Side-chain substitutions in a minibinder against a YbaB/EbfC family protein

The target was a YbaB/EbfC family DNA-binding protein from a Planctomycetota bacterium: MFKNLGNIANLVKSIGQLPDRMSRLKQQMESKRICGRACEGDHQVRVEVSGLGLVHEVDISSTLLAPEHKSLVQKLTLDAINHAVTQAKALHVEAIREATHGVELPGLEKILEEMAK

The starting design was a minibinder of 92 residues: NEEEEEIEEILERLFTVPVSFSVIAMFIPDPRLAEAAKKVLEDSKDRVKQIEKAVSESSDEDDEDAKELLELLEELEEILEKLIEMLEEELR

Predicted structure:
Amino acid sequence: MFKNLGNIANLVKSIGQLPDRMSRLKQQMESKRICGRACEGDHQVRVEVSGLGLVHEVDISSTLLAPEHKSLVQKLTLDAINHAVTQAKALHVEAIREATHGVELPGLEKILEEMAK
Amino acid sequence: NEEEEEIEEILERLFTVPVSFSVIAMFIPDPRLAEAAKKVLEDSKDRVKQIEKAVSESSDEDDEDAKELLELLEELEEILEKLIEMLEEELR
């Protein structure tokens, strides 16, 4: 009968799923650990971040703890951090997609595509 | 009816951007984004209240479609309040 009320009811139902989904996924993201790594030979830097971007650990292999390796430590640390950040961005995009699955939010997917770059 | 189509379009605009923004703000730890998302949601909630008032004032007690719309608008307001509360928790 009133097609537009049915559409509004569907919108309400879809959006009504978001708060609980977002809360659950945010808690899952807080517990996730993302590892960024960079290596050159036996030299390694590893960075561990949560799914929400909090840095939990930095591990620099002992082979890098010599004065002649200053530039290499800096390079590998930068690369490890960027590797962790790239993975965290992808994880954030996927979490938002999962939280909004089945909810019509026109334009959101285009924004998510820009965020993943 | 054309009034219901306009309300549907208005509600889609009130919810598409503010809800998308709040979802993004929940996963990026930046208090400036959380404050901005909260303000946009509060503006959307105020607009929903204005629509509720207009529907209530323009409808008869016997209008079952208006009663259903008002119930849906109240549910939308509760959802917006929940999202605002979640952003407030992120801000502490």

The site was largely helical and hydrophobic. Helices 1 and 3 of the binder lay along the target's N-terminal region, from N4 to M29, while helix 1 and the following loop also reached its C-terminal region, from A95 to M115. All structures and outcomes described here are computed predictions, untested by experiment. Each mutant was made from the best design so far, termed the baseline, and compared with it. Substitutions always refer to the binder.

Relative to the starting design, E8→R/L11→Y was predicted to disfavor complex formation. In helix 1, E8 had hydrogen-bonded to target N7 and rested against target I8, whereas arginine only grazed target N4. Tyrosine kept the leucine's contact with target I8 and added target L11. Either the lost hydrogen bond or the bulkier ring could have been responsible.

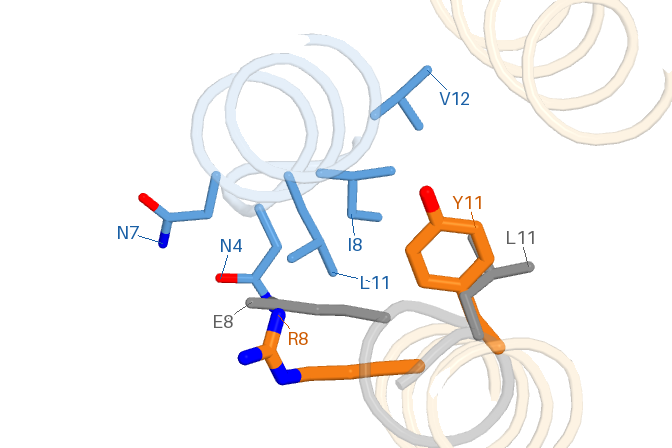
E8→R/L11→Y near target N4, N7, I8 and L11, with old side chains in gray, new ones in orange and target residues in blue. The close-ups each come from a single predicted structure, whose polar contacts are dashed; a bond that most other predictions lack is treated as absent in the text.

E5→R/E8→R probably made no difference to predicted binding. Position 5 went from a marginal contact with target N4 to no steady partner. This time R8 hydrogen-bonded to the backbone of target N7 and lay against target L11. Arginine could therefore be accommodated here, which cast suspicion on the earlier tyrosine without isolating it. The baseline was retained.

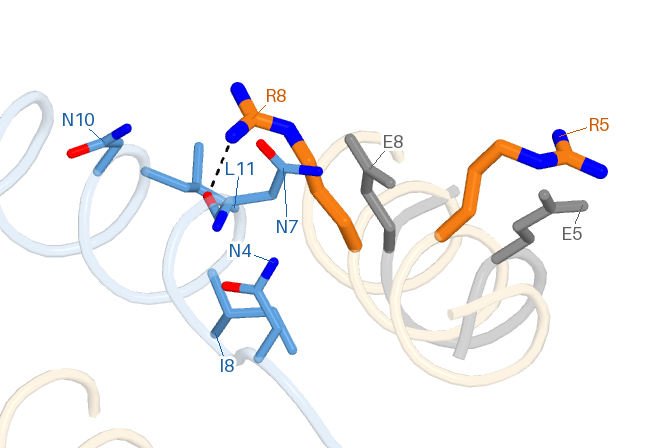
E5→R/E8→R near target N4, N7 and L11.

The D65→N/L72→I mutant, altered in helix 3, was judged equivalent in modelled binding and was set aside. Asparagine loosened the contact with target L5, while isoleucine kept target A9 and exchanged I8 for L5. Hydrophobic contact appeared to have been redistributed with little net gain.

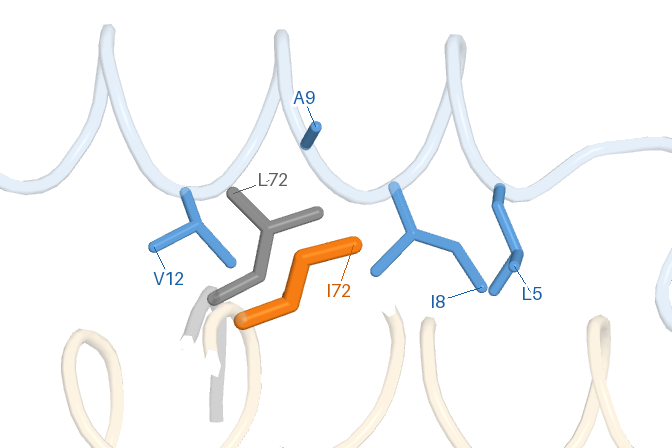
L72→I near target L5, I8, A9 and V12.

In the model, I79→V/E90→Q seemed to leave complex formation unaffected. The shorter valine lost target V12 but still met I15, G16 and P19. Further along helix 3, glutamine formed a hydrogen bond to target K26, which glutamate had only brushed. The two effects may have been small or may have cancelled, and neither substitution was kept.

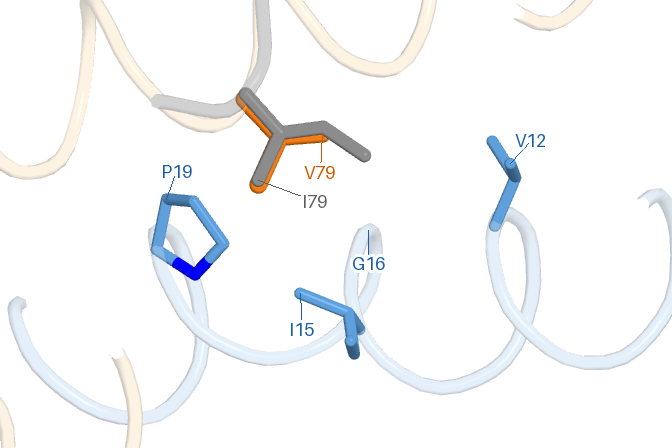
I79→V near target V12, I15, G16 and P19.

T16→N/S20→T probably had no effect on predicted binding, so the baseline stood. Asparagine preserved the contact of helix 1 with target P106. Threonine, a methyl group larger than serine, firmed up a faint contact with target L108, but the pair brought no evident advantage.

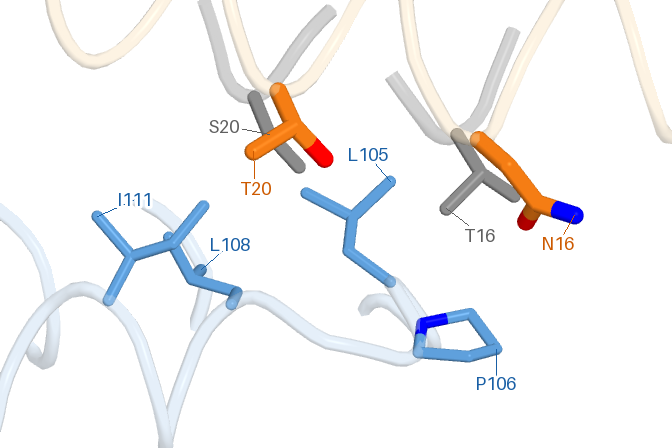
T16→N/S20→T near target L105, P106 and L108.

The L76→M mutant was judged better in computed binding and became the baseline. Both side chains lay against target V12, so the differences appeared elsewhere. Binder F15 gained target V12, and binder E12 and T16 gained target L11, while helix 3 gave up some contacts with target L5, V12 and P19. The flexible, unbranched methionine may have let helix 1 settle more closely against the target.

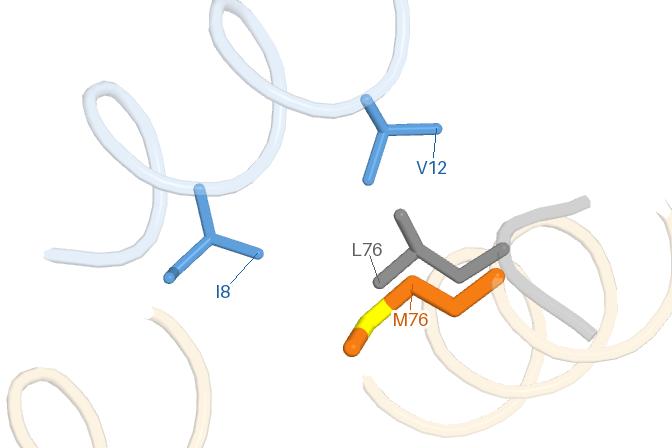
L76→M near target I8 and V12.

Against this new baseline, L72→F/E90→D was predicted to disfavor complex formation and was discarded. Phenylalanine added target I8 to the leucine's contacts with L5 and A9. Aspartate kept the salt bridge that E90 now made with target K26, but no longer lay against that residue. The ring may have fitted awkwardly or the shorter acid may have given up useful packing; the added contact was not enough to help.

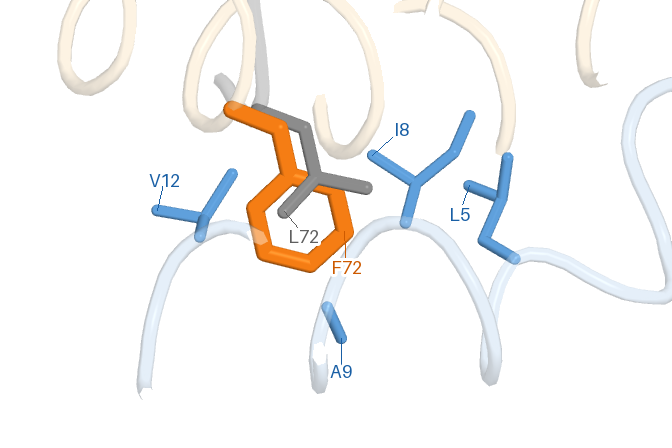
L72→F near target L5, I8, A9 and V12.

F27→I/I28→V probably improved predicted binding, and both substitutions were carried forward. At the end of helix 1, isoleucine retained target M22, L25, M29 and I96, released K26, A95 and A99, and gained H92. In the adjoining loop, valine only skimmed target M115, which I28 had contacted firmly. Smaller branched side chains may have seated better between the target's helices, although their separate contributions were unknown.

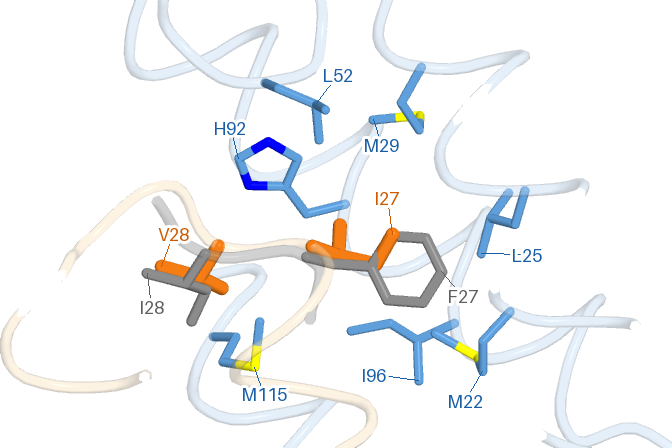
F27→I/I28→V near target M22, L25, M29, H92, I96 and M115.

The E12→K mutant was judged equivalent in modelled binding and was not adopted. Lysine lay against target I8 and L11 just as glutamate had. Since the charge could be reversed without consequence, this helix 1 position probably made its contact through the aliphatic portion of the side chain.

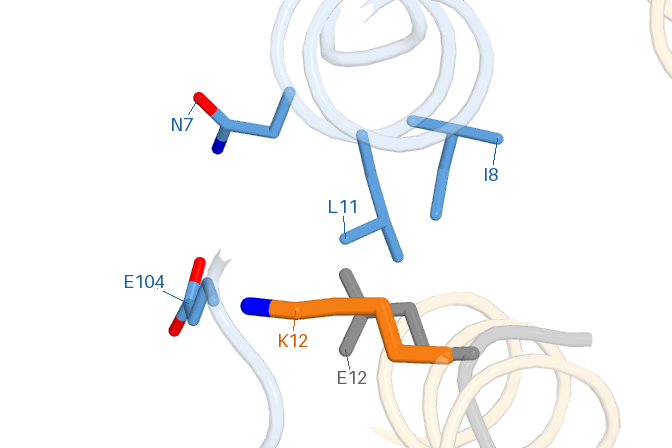
E12→K near target N7, I8, L11 and E104.

Relative to the baseline, E4→Y/M86→H seemed to disfavor the modelled complex and was rejected. Tyrosine reached target F2, where glutamate had merely grazed K3. In helix 3, however, M86 had spanned target P19, M22 and S23, and histidine kept only P19. A rigid, polar ring plausibly covered this surface less well than methionine, though the tyrosine could not be excluded as a cause.

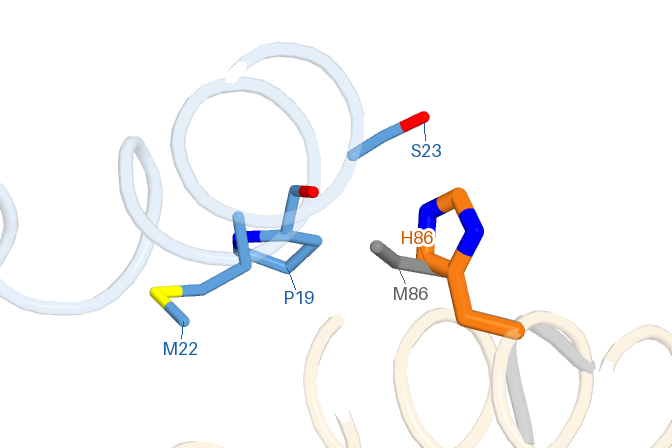
M86→H near target P19, M22 and S23.

T16→S/I79→V probably impaired predicted binding severely and was also rejected. T16 had bridged target L11, L105 and P106, all of which serine touched only weakly. Valine likewise loosened the contact with target G16. Each substitution removed a methyl group. V79 and N16 had each been tolerated in separate mutants of the starting design, so the penalty may have reflected serine's small size, the simultaneous loosening of both helices, or the changed baseline.

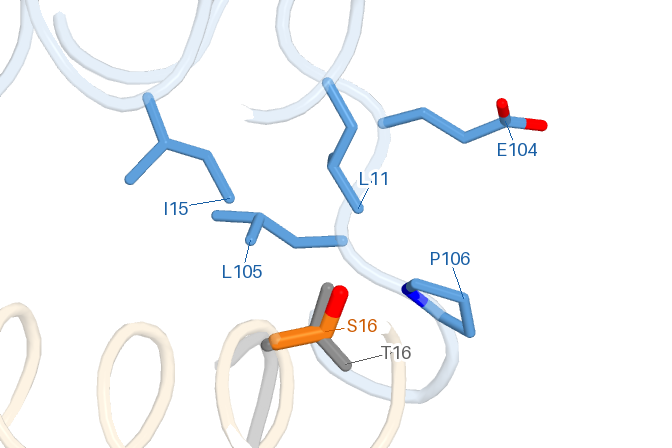
T16→S near target L11, I15, L105 and P106.

The I24→V/L83→F mutant was judged better in computed binding and replaced the baseline. Valine shifted the contact at position 24 from target L108 and I111 to M115, while binder S20 and F21 took over L108 and I111, respectively. In helix 3, phenylalanine kept target P19 and added L18. Broader coverage of these hydrophobic surfaces was a plausible explanation, but the gain could not be assigned to either substitution alone.

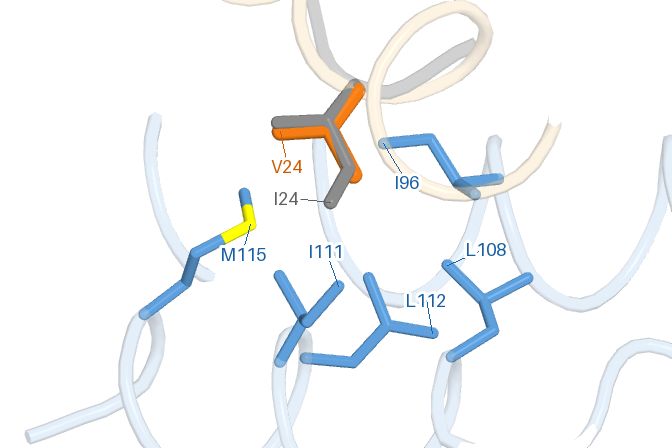
I24→V near target L108, I111, L112 and M115.

E4→A/L69→M was predicted to leave complex formation unaffected, and the baseline was kept. Alanine gave up the contact that E4 now made with target F2, and binder I7 lost it too. Methionine in helix 3 met target F2 and L5, as leucine had. The contacts from the start of helix 1 thus seemed dispensable.

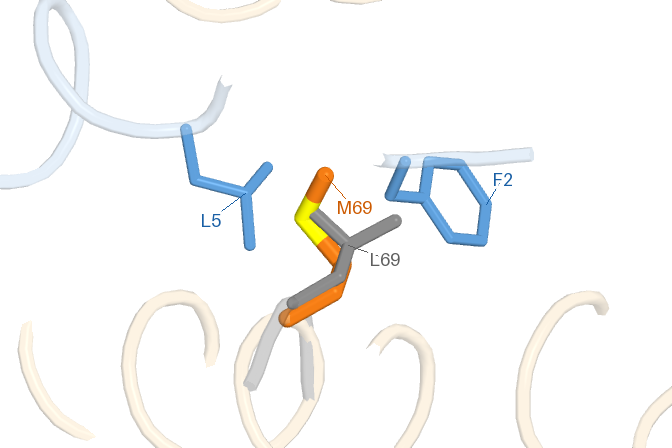
L69→M near target F2 and L5.

L69→M alone probably made no difference to predicted binding and was not retained. Its partners were again target F2 and L5, suggesting that either hydrophobic side chain sufficed and that methionine had not masked a cost of alanine in the previous mutant.

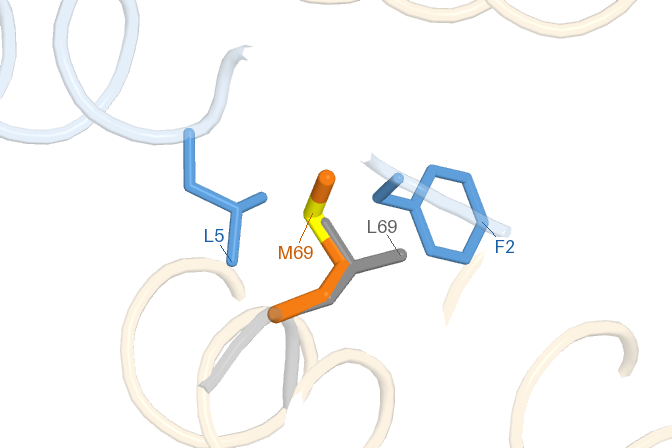
L69→M as a single substitution, near target F2 and L5.

The P29→Q mutant was judged worse in modelled binding and was dropped. Proline, in the loop after helix 1, had rested against target L52, which glutamine scarcely reached. Binder S20 gained a hydrogen bond to the backbone of target P106 but lost L108, and binder F21 lost target I111. Proline probably supplied both a nonpolar contact and a backbone restraint that helped position the helix.

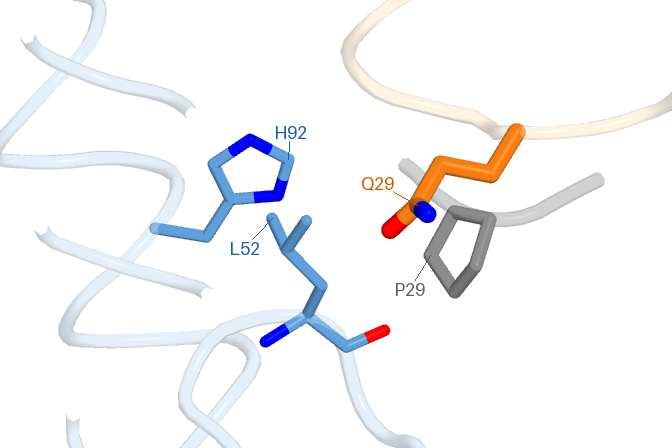
P29→Q near target L52 and H92.

Relative to the baseline, L69→M/E81→N seemed to leave the predicted complex no more or less favorable, and it was not adopted. Methionine preserved the contacts with target F2 and L5, and position 81 in helix 3 had no lasting contact with the target as either residue.

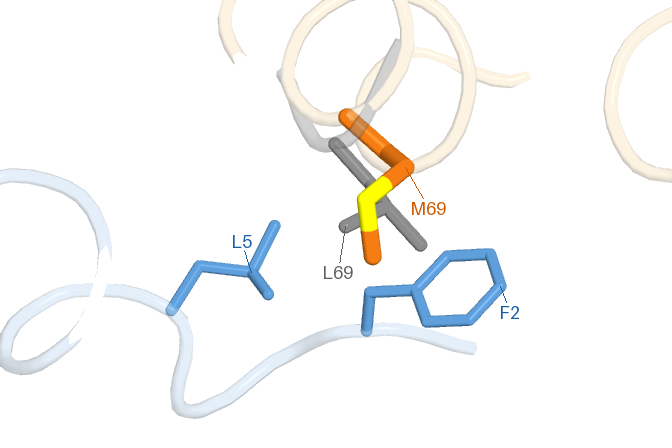
L69→M, from the L69→M/E81→N mutant, near target F2 and L5.

The best design overall carried I24→V/F27→I/I28→V/L76→M/L83→F. It had a confidently modelled interface and was predicted to bind far better than the starting design: NEEEEEIEEILERLFTVPVSFSVVAMIVPDPRLAEAAKKVLEDSKDRVKQIEKAVSESSDEDDEDAKELLELLEEMEEILEKFIEMLEEELR

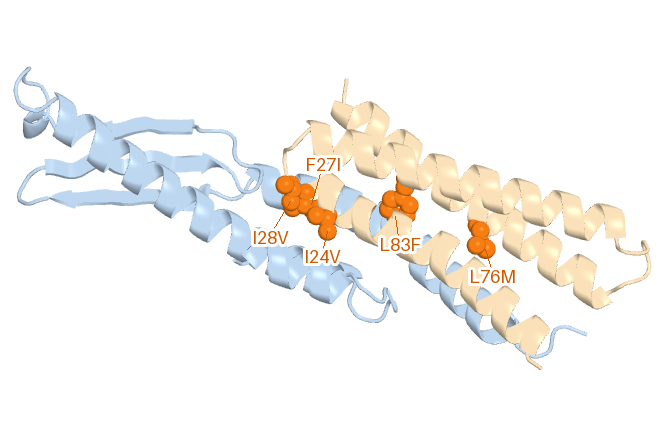
The final complex, with the target in pale blue, the binder in pale orange and the side chains that differ from the start as orange spheres.

Taken together, the predictions favored a closely fitted hydrophobic face across two binder helices. Binder F15, V19, M76, I79, F83 and M86 covered the target helix from L11 to S23, while T16, S20, F21, V23 and V24 engaged the target from T100 to M115. Binder I27 sat between target M22, L25, M29, H92 and I96. At the margins, binder E8 hydrogen-bonded to target N7 and E90 formed a salt bridge with target K26.

The clearest preferences, each isolated by a single substitution, were for methionine over leucine at binder position 76 and proline over glutamine at 29. Paired substitutions supported compact branched side chains at 24, 27 and 28 and an aromatic ring at 83. Charge at 12 and the choice of leucine or methionine at 69 mattered little. The predictions argued against shortening 16 and 79 together and, less certainly because each came with a second substitution, against aromatic rings at 4, 11 or 72, arginine at 8 alongside tyrosine at 11, histidine at 86 and aspartate at 90.